# Editing a minibinder against the LexA repressor

The target is the LexA repressor of Ralstonia nicotianae: MATLTTRQQQIYDLIHQTIQRTGFPPTRAEIAAEFGFSSPNAAEEHLRALARKGVIELTPGASRGIRLRAEGGASPHQFSLPSMGLMQLTLPLVGRVAAGSPILAAEHIDRQYQVDPSLFSSRPDFLLKVRGMSMRDAGILDGDLLAVQRAAEAANGKIVVARLGDDVTVKRFQRKGRQVELIAENPDFEPIHVDLDRDEFQLEGLAVGLIRPAAP

The starting binder has 92 residues: MSILDRLQERLKEALRERGLDEVIEEFLFVMSDGRLRPTFIYRDDDGEVYEFPGPSFDIALLVEEEADDGISLADVIDDMIDAAEEIREALQ

Modelled complex:
């Protein structure tokens, strides 16, 4: 049986009592009001936690789409190892990039990662190890693995991977005509100015996510 | 120290306190579109690597304590630890 936190138990009890009293579960907004949450989205996160523990079921998109599960809660069989492996996305990690070579050339690939693709609304094609802190205020830190979707064009304001001659860099992209600025998200770094008529510049892709490894 | 750094450190501590570091070799914080999901890495005796995604959370709703306007790190850790415990139980 899954162990509910104090707050989780309180929310479960409210759902149970509301169904007993009215015949209907409460809405997310009603749960938020009862517990003083700032928004229905906060209530939703708690409801997702209860659903993961197996004590309720949620119907996506339905305001009263909460259903109590039969007593017993989570069982040892709710989490199946074989079914988890069917949704993996293989992402090559790009290491050093040689001048004049495609970024995904085999000699540039340090290793492969397997990740669950469901979190990415835009599918990444590769990972790039972040070196340095030029994107710190965007939450991209030294040692992070940037998830990159290959693209030849970027809208202004996107975080991109760009090649400047022999160097690969991660920056916020701004373009006006034939002038490009690559802007750090860190005031200690100056923008890089690129003249597309004079300078070597290649857009390698768009940042679509981030992976931060850790060991226990 | 950012809230994500604190979450990462507290998850490390929680895994060690429960002996789950004997099963979980590494974890990844996978982040996209304002959401975070742990991925737990298990390596078996033959060297095969298995990746297990945990629950996802809205990063903007993470709060250090008391969940009036979000979800506390303690609640997030409990949910992540529950997922890691399920991995250990499934491997018995």
């Amino acid at each position: 049986m899954a162990t509910l936190t104090t707050r989780q138990q309180q929310i479960y009890d409210l759902i149970h009592q509301t169904i007993q009293r009215t015949g209907f579960p409460p809405t997310r907004a009603e749960i938020a009001a009862e517990f003083g949450f700032s928004s229905p989205n906060a209530a939703e996160e708690h409801l997702r936690a209860l659903a993961r523990k197996g004590v309720i079921e949620l119907t996506p998109g339905a305001s009263r789409g909460i259903r109590l599960r039969a007593e017993g809660g989570a069982s040892p069989h709710q989490f199946s190892l074989p079914s988890m492996g069917l949704m993996q996305l293989t992402l090559p990690l790009v290491g050093r990039v040689a001048a004049g070579s495609p970024i995904l050339a085999a000699e540039h690939i340090d290793r492969q990662y397997q990740v669950d693709p469901s979190l990415f609304s835009s599918r990444p094609d590769f990972l790039l190890k972040v070196r340095g802190m030029s994107m710190r205020d965007a939450g991209i830190l030294d040692g992070d693995l940037l998830a990159v979707q290959r693209a030849a064009e970027a809208a202004n304001g996107k975080i991109v991977v760009a090649r400047l001659g022999d160097d690969v860099t991660v920056k916020r992209f701004q373009r006006k005509g034939r002038q490009v600025e690559l802007i750090a998200e860190n005031p200690d770094f100056e923008p890089i100015h690129v003249d597309l008529d004079r300078d070597e510049f290649q857009l390698e892709g768009l940042a679509v996510g981030l992976i931060r490894p850790a060991a226990p | 120290m950012s809230i994500l750094d604190r979450l990462q450190e507290r998850l490390k501590e929680a895994l060690r306190e429960r002996g789950l570091d004997e099963v979980i070799e590494e974890f990844l914080f996978v982040m996209s579109d304002g959401r975070l999901r742990p991925t737990f890495i298990y390596r078996d005796d033959d060297g095969e690597v298995y990746e297990f995604p945990g629950p996802s959370f809205d990063i903007a709703l993470l709060v250090e304590e008391e969940a009036d306007d979000g979800i506390s790190l303690a609640d997030v850790i409990d949910d992540m630890i529950d997922a890691a415990e399920e991995i250990r139980e499934a491997l018995q």

The binder's first strand pairs with the backbone of target Leu210, Arg212 and Ala214, beside target Leu119 and Phe120. Its first helix meets the target's terminal Pro216, while its loops and second helix reach the helical region around target Glu45 and Arg52.

All structures and binding changes here are computed from predicted interfaces, not measured. Each step edits the parent sequence, the best binder so far, and is compared with it.

## Step 1: p.Phe52Tyr

Binder Phe52, in the third strand, rests against target Leu81 and Met84. With tyrosine, computed binding goes up sharply, and the edit is kept. The ring now meets target Leu81 and Pro82. Its hydroxyl has no evident hydrogen-bond partner, so altered seating may explain the gain.

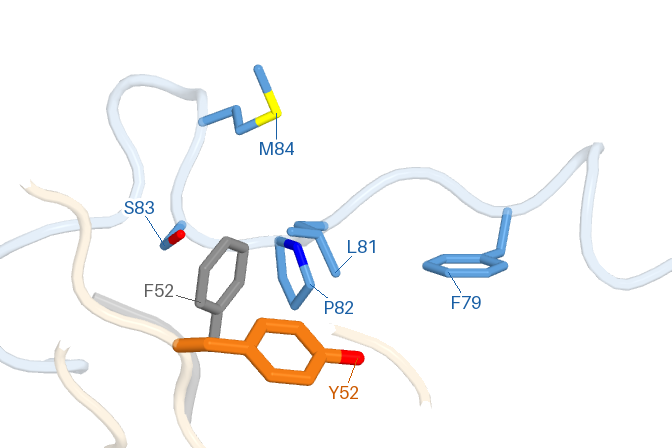
The p.Phe52Tyr edit, old side chain gray and new orange, with target Leu81, Pro82 and Met84 in blue. In every panel, a dashed line is a polar contact in that particular model; the discussion ignores those that don't recur across predictions.

## Step 2: p.Glu89Arg

Binder Glu89, in the second helix, contacts target Phe79. The variant ranks worse and is dropped. Arginine only grazes that ring, and binder Tyr52 loses target Leu81, suggesting looser local packing.

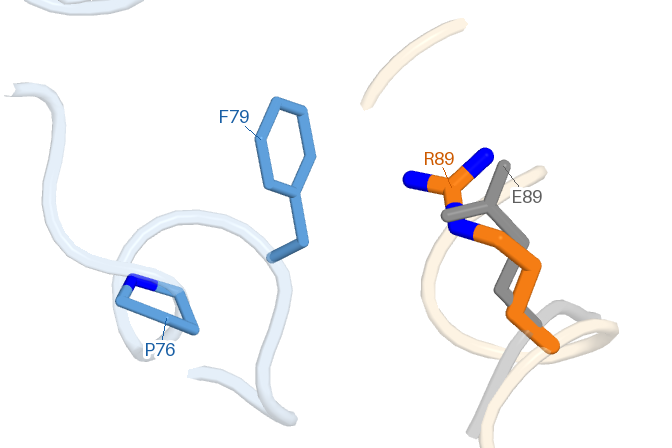
The p.Glu89Arg edit with target Pro76 and Phe79.

## Step 3: p.Asp45Asn

Binder Asp45 occupies a loop without lasting target contact. Computed binding is essentially unchanged, and the parent sequence stays. Asparagine also finds no partner, so this charge probably matters little.

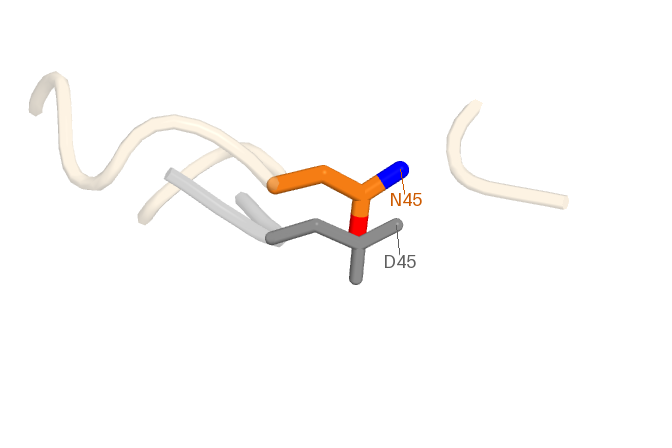
The p.Asp45Asn edit, with no target residue near enough to draw.

## Step 4: p.Asp5Gln + p.Lys12Trp + p.Tyr42Gln + p.Asp68Met

In the binder's first helix, Asp5 brushes target Arg212 and Lys12 meets target Pro216. Second-strand Tyr42 touches target Leu81, and loop residue Asp68 shares a backbone hydrogen bond with target Phe37. The variant scores far below the parent sequence and is discarded. It cannot be placed reliably on the target, leaving the cause unresolved.

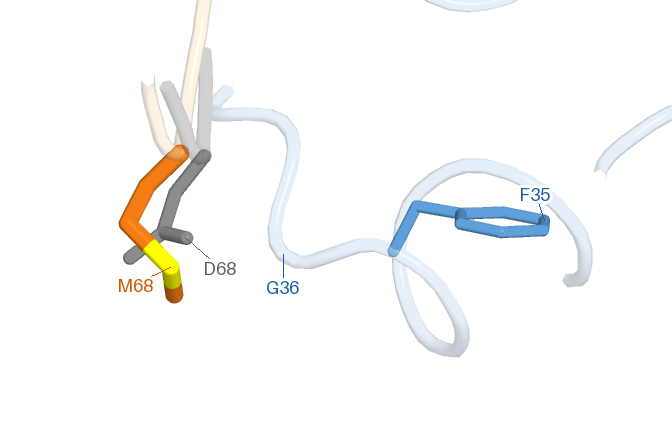
The p.Asp68Met edit with target Phe35 and Gly36.

## Step 5: p.Tyr52Leu + p.Pro53Ile

In the binder's third strand, Tyr52 contacts target Leu81 and Pro82, and Pro53 contacts target Asp116. Computed binding goes down, so neither edit stays. Leu52 only skims target Phe79 and Ser80, while Ile53 meets target Ser80, Asp116 and Leu119. Losing either aromatic surface or proline's rigidity could be responsible.

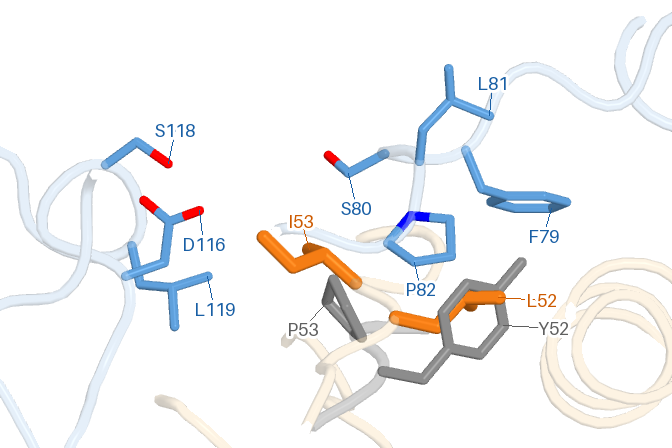
The p.Tyr52Leu + p.Pro53Ile edits with target Leu81, Pro82 and Asp116.

## Step 6: p.Ser32Ala + p.Tyr50Arg + p.Glu51Gln + p.Tyr52Leu

The binder's first-strand Ser32 lies against target Leu119 and Phe120 and hydrogen-bonds to the backbone of target Val208. In its third strand, Tyr50 grazes target Ser83, Glu51 meets target Ser83 and Gln114, and Tyr52 touches target Leu81 and Pro82. This combination ranks better and becomes the parent sequence.

Ala32 loses the hydrogen bond but keeps both hydrophobic neighbours, which may suit its methyl group. Arg50 has no stable partner, Gln51 contacts target Gln88 and Gln114, and Leu52 retains target Pro82. No edit earns sole credit, but position 52 evidently need not be aromatic.

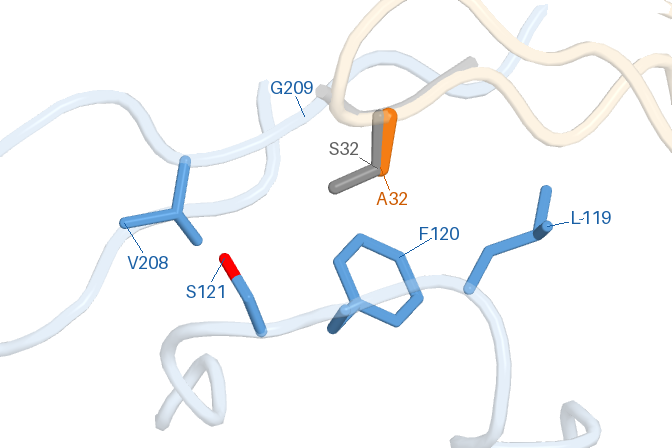
The p.Ser32Ala edit with target Leu119, Phe120 and Val208.

## Step 7: p.Gln51Glu + p.Glu66Asp

Binder Gln51 touches target Gln88 and Gln114, and loop residue Glu66 touches target Arg7. The pair scores slightly above the parent sequence and is kept. Restored Glu51 retains target Gln114, and the shorter Asp66 still reaches target Arg7. These contacts do not clearly explain the small gain.

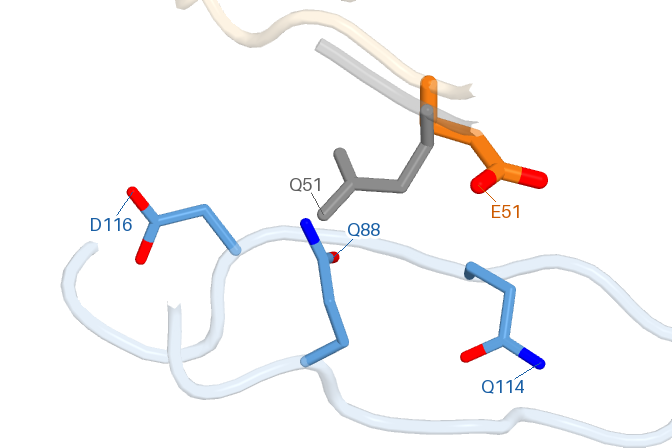
The p.Gln51Glu edit with target Gln88, Gln114 and Asp116.

## Step 8: p.Gln8Arg + p.Met31Glu + p.Asp78Glu + p.Asp79Glu

The binder's first-helix Gln8 contacts target Ala214, and first-strand Met31 lies along target Leu210 and Arg212. Second-helix Asp78 and Asp79 form salt bridges with target Lys53 and Arg52, respectively. Computed binding goes down steeply, and the set is rejected.

The binder shifts and both bridges disappear. Glu31 keeps its backbone pairing but loses target Arg212, whose positive charge now lies near binder Arg8. Repulsion and misplaced carboxylates may both contribute.

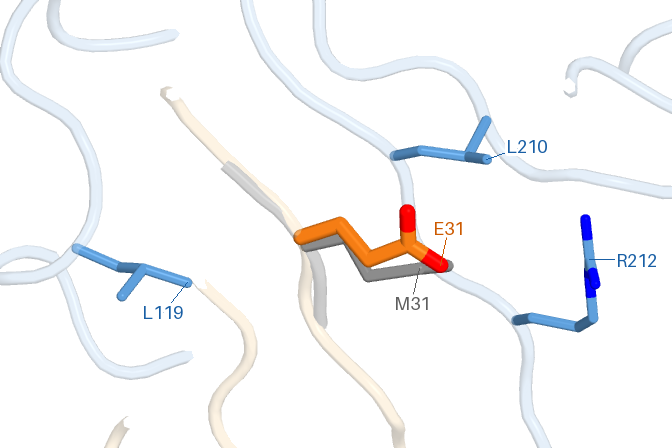
The p.Met31Glu edit with target Leu210 and Arg212.

## Step 9: p.Asp21Val

Binder Asp21, in a loop, sits against target Pro216. Valine ranks worse and is not retained. It scarcely reaches the proline, which binder Leu15 also loses, so the branched side chain may reshape this loop.

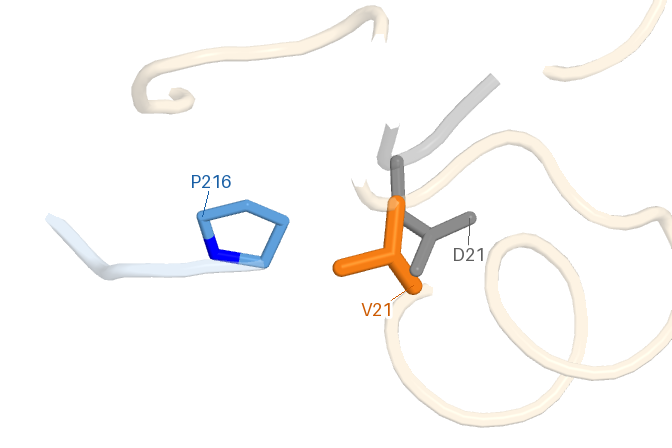
The p.Asp21Val edit with target Pro216.

## Step 10: p.Arg37His

Binder Arg37, in the second strand, hydrogen-bonds to target Ser118 and leans on target Leu119. Histidine scores far below arginine, which stays. The leucine contact survives, but the hydrogen bond goes, as does some distant packing around target Pro216. Histidine, shorter and mostly neutral, probably cannot replace arginine's reach and charge near target Asp116.

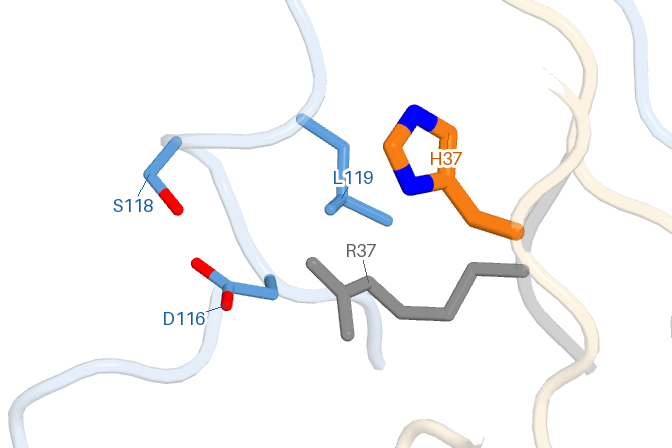
The p.Arg37His edit with target Asp116, Ser118 and Leu119.

## Step 11: p.Leu28Trp

Binder Leu28, in the first strand, nestles among target Tyr113, Ile211 and Pro213. Computed binding goes down, so leucine remains. Tryptophan adds target Val115, but binder Leu15, Asp21 and Ile24 lose target Pro216. Its bulk may displace the target's tail.

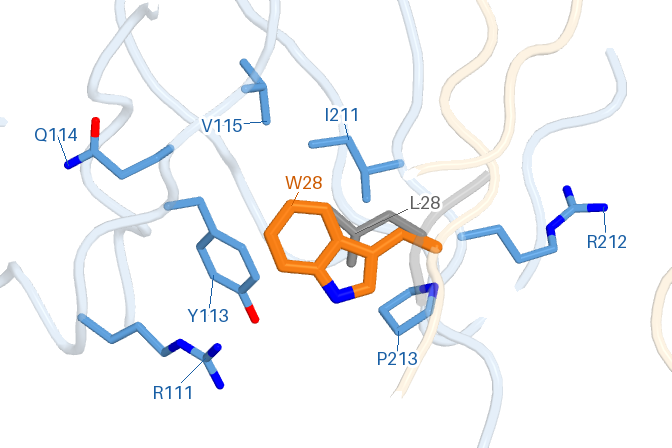
The p.Leu28Trp edit with target Tyr113, Val115, Ile211 and Pro213.

## Step 12: p.Asp21Phe + p.Phe57Lys

Binder loop residues Asp21 and Phe57 contact target Pro216 and Arg52, respectively. The variant ranks worse and is set aside. Phe21 still touches the proline, though binder Lys12, Leu15 and Ile24 lose it, and Lys57 merely brushes target Glu45. Crowding at the tail or lost aromatic contact with the arginine could explain this.

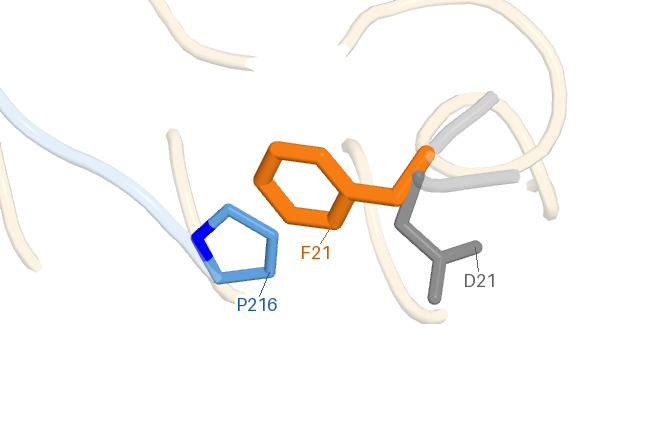
The p.Asp21Phe edit with target Pro216.

## Step 13: p.Met31Asp + p.Asp33Gly + p.Asp69Gly + p.Asp79Tyr

Binder Met31 pairs with target Leu210, loop residues Asp33 and Asp69 hydrogen-bond to target Ser121 and Ser38, respectively, and Asp79 bridges to target Arg52. Scoring far below the parent sequence, the set is dropped. No dependable binding arrangement emerges, perhaps because several anchoring side chains vanish together.

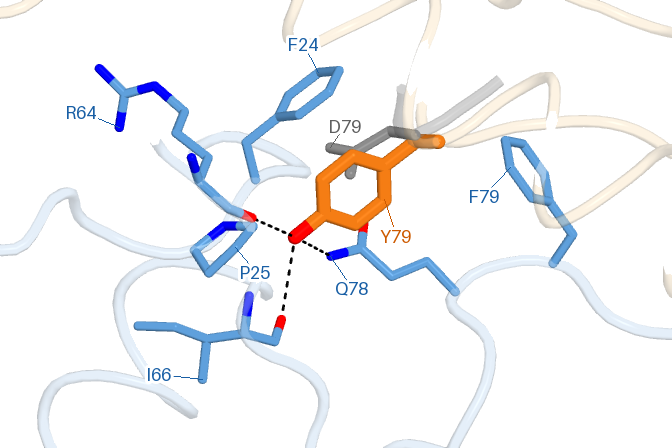
The p.Asp79Tyr edit, old binder overlaid on the new pose, with target Phe24, Arg64 and Phe79.

## Step 14: p.Gln8Met + p.Ala32Val + p.Ile41Tyr + p.Ser56Ile

Binder Gln8 meets target Ala214, and Ala32 meets target Leu119 and Phe120. Second-strand Ile41 grazes target Arg111, while loop residue Ser56 skims target Glu45, Arg48, Arg52 and Leu119. The variant ranks far worse and is discarded.

Val32 keeps its partners, Met8 adds target Arg212, Tyr41 reaches target Tyr113 and Gln114, and Ile56 rests on target Leu119. The binder shifts, however, possibly to accommodate the extra bulk.

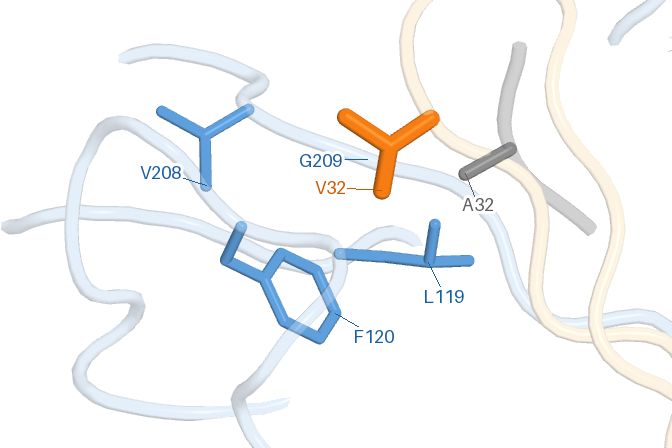
The p.Ala32Val edit with target Leu119, Phe120 and Val208.

## Step 15: p.Ala32Tyr + p.Ile41Asp

Binder Ala32 adjoins target Leu119 and Phe120, while binder Ile41 lightly touches target Arg111. Computed binding goes down greatly, and the parent sequence stands. The complex has no reliable predicted arrangement. Tyrosine may not fit, or aspartate may destabilize the binder's sheet.

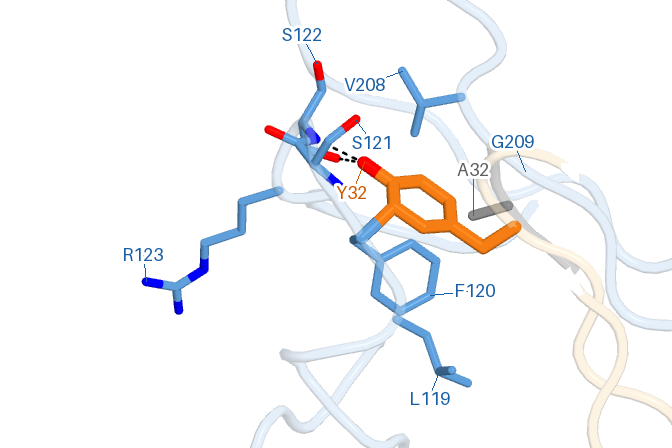
The p.Ala32Tyr edit with target Leu119, Phe120 and Gly209.

## The resulting design

The best design comes from step 7 and ranks far better than the start, with a confidently predicted interface. It carries p.Ser32Ala + p.Tyr50Arg + p.Phe52Leu + p.Glu66Asp: MSILDRLQERLKEALRERGLDEVIEEFLFVMADGRLRPTFIYRDDDGEVRELPGPSFDIALLVEEDADDGISLADVIDDMIDAAEEIREALQ

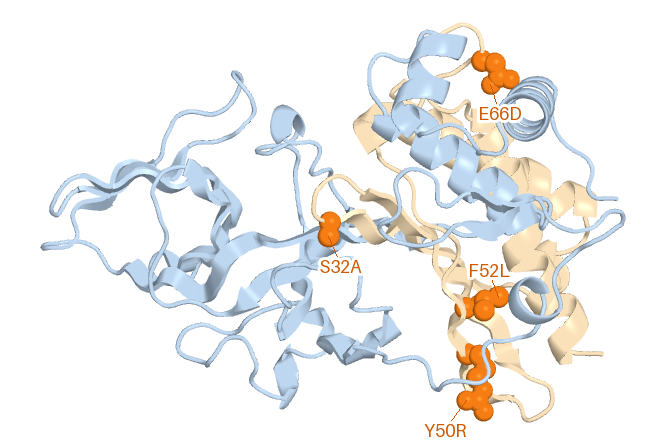
The final complex, target pale blue and binder pale orange, with changed side chains as orange spheres.

## What this target wants

The predictions favor a binder strand that pairs with the target through Phe27, Phe29 and Met31, with a medium-sized hydrophobic residue at 28 and probably a small one at 32. Around it, they favor the long, positive Arg37, and Asp21 beside the target's tail. Binder Asp33 and Asp69 supply hydrogen bonds, and Asp78 and Asp79 supply salt bridges, although none is tested alone. At binder position 52, tyrosine outranks phenylalanine, while leucine appears in both a gain and a loss.

The predictions argue against histidine at 37, tryptophan at 28, arginine at 89 and hydrophobic replacements at 21. Acidic residues at 31 and larger ones at 32 are also suspect, though seen only alongside other edits.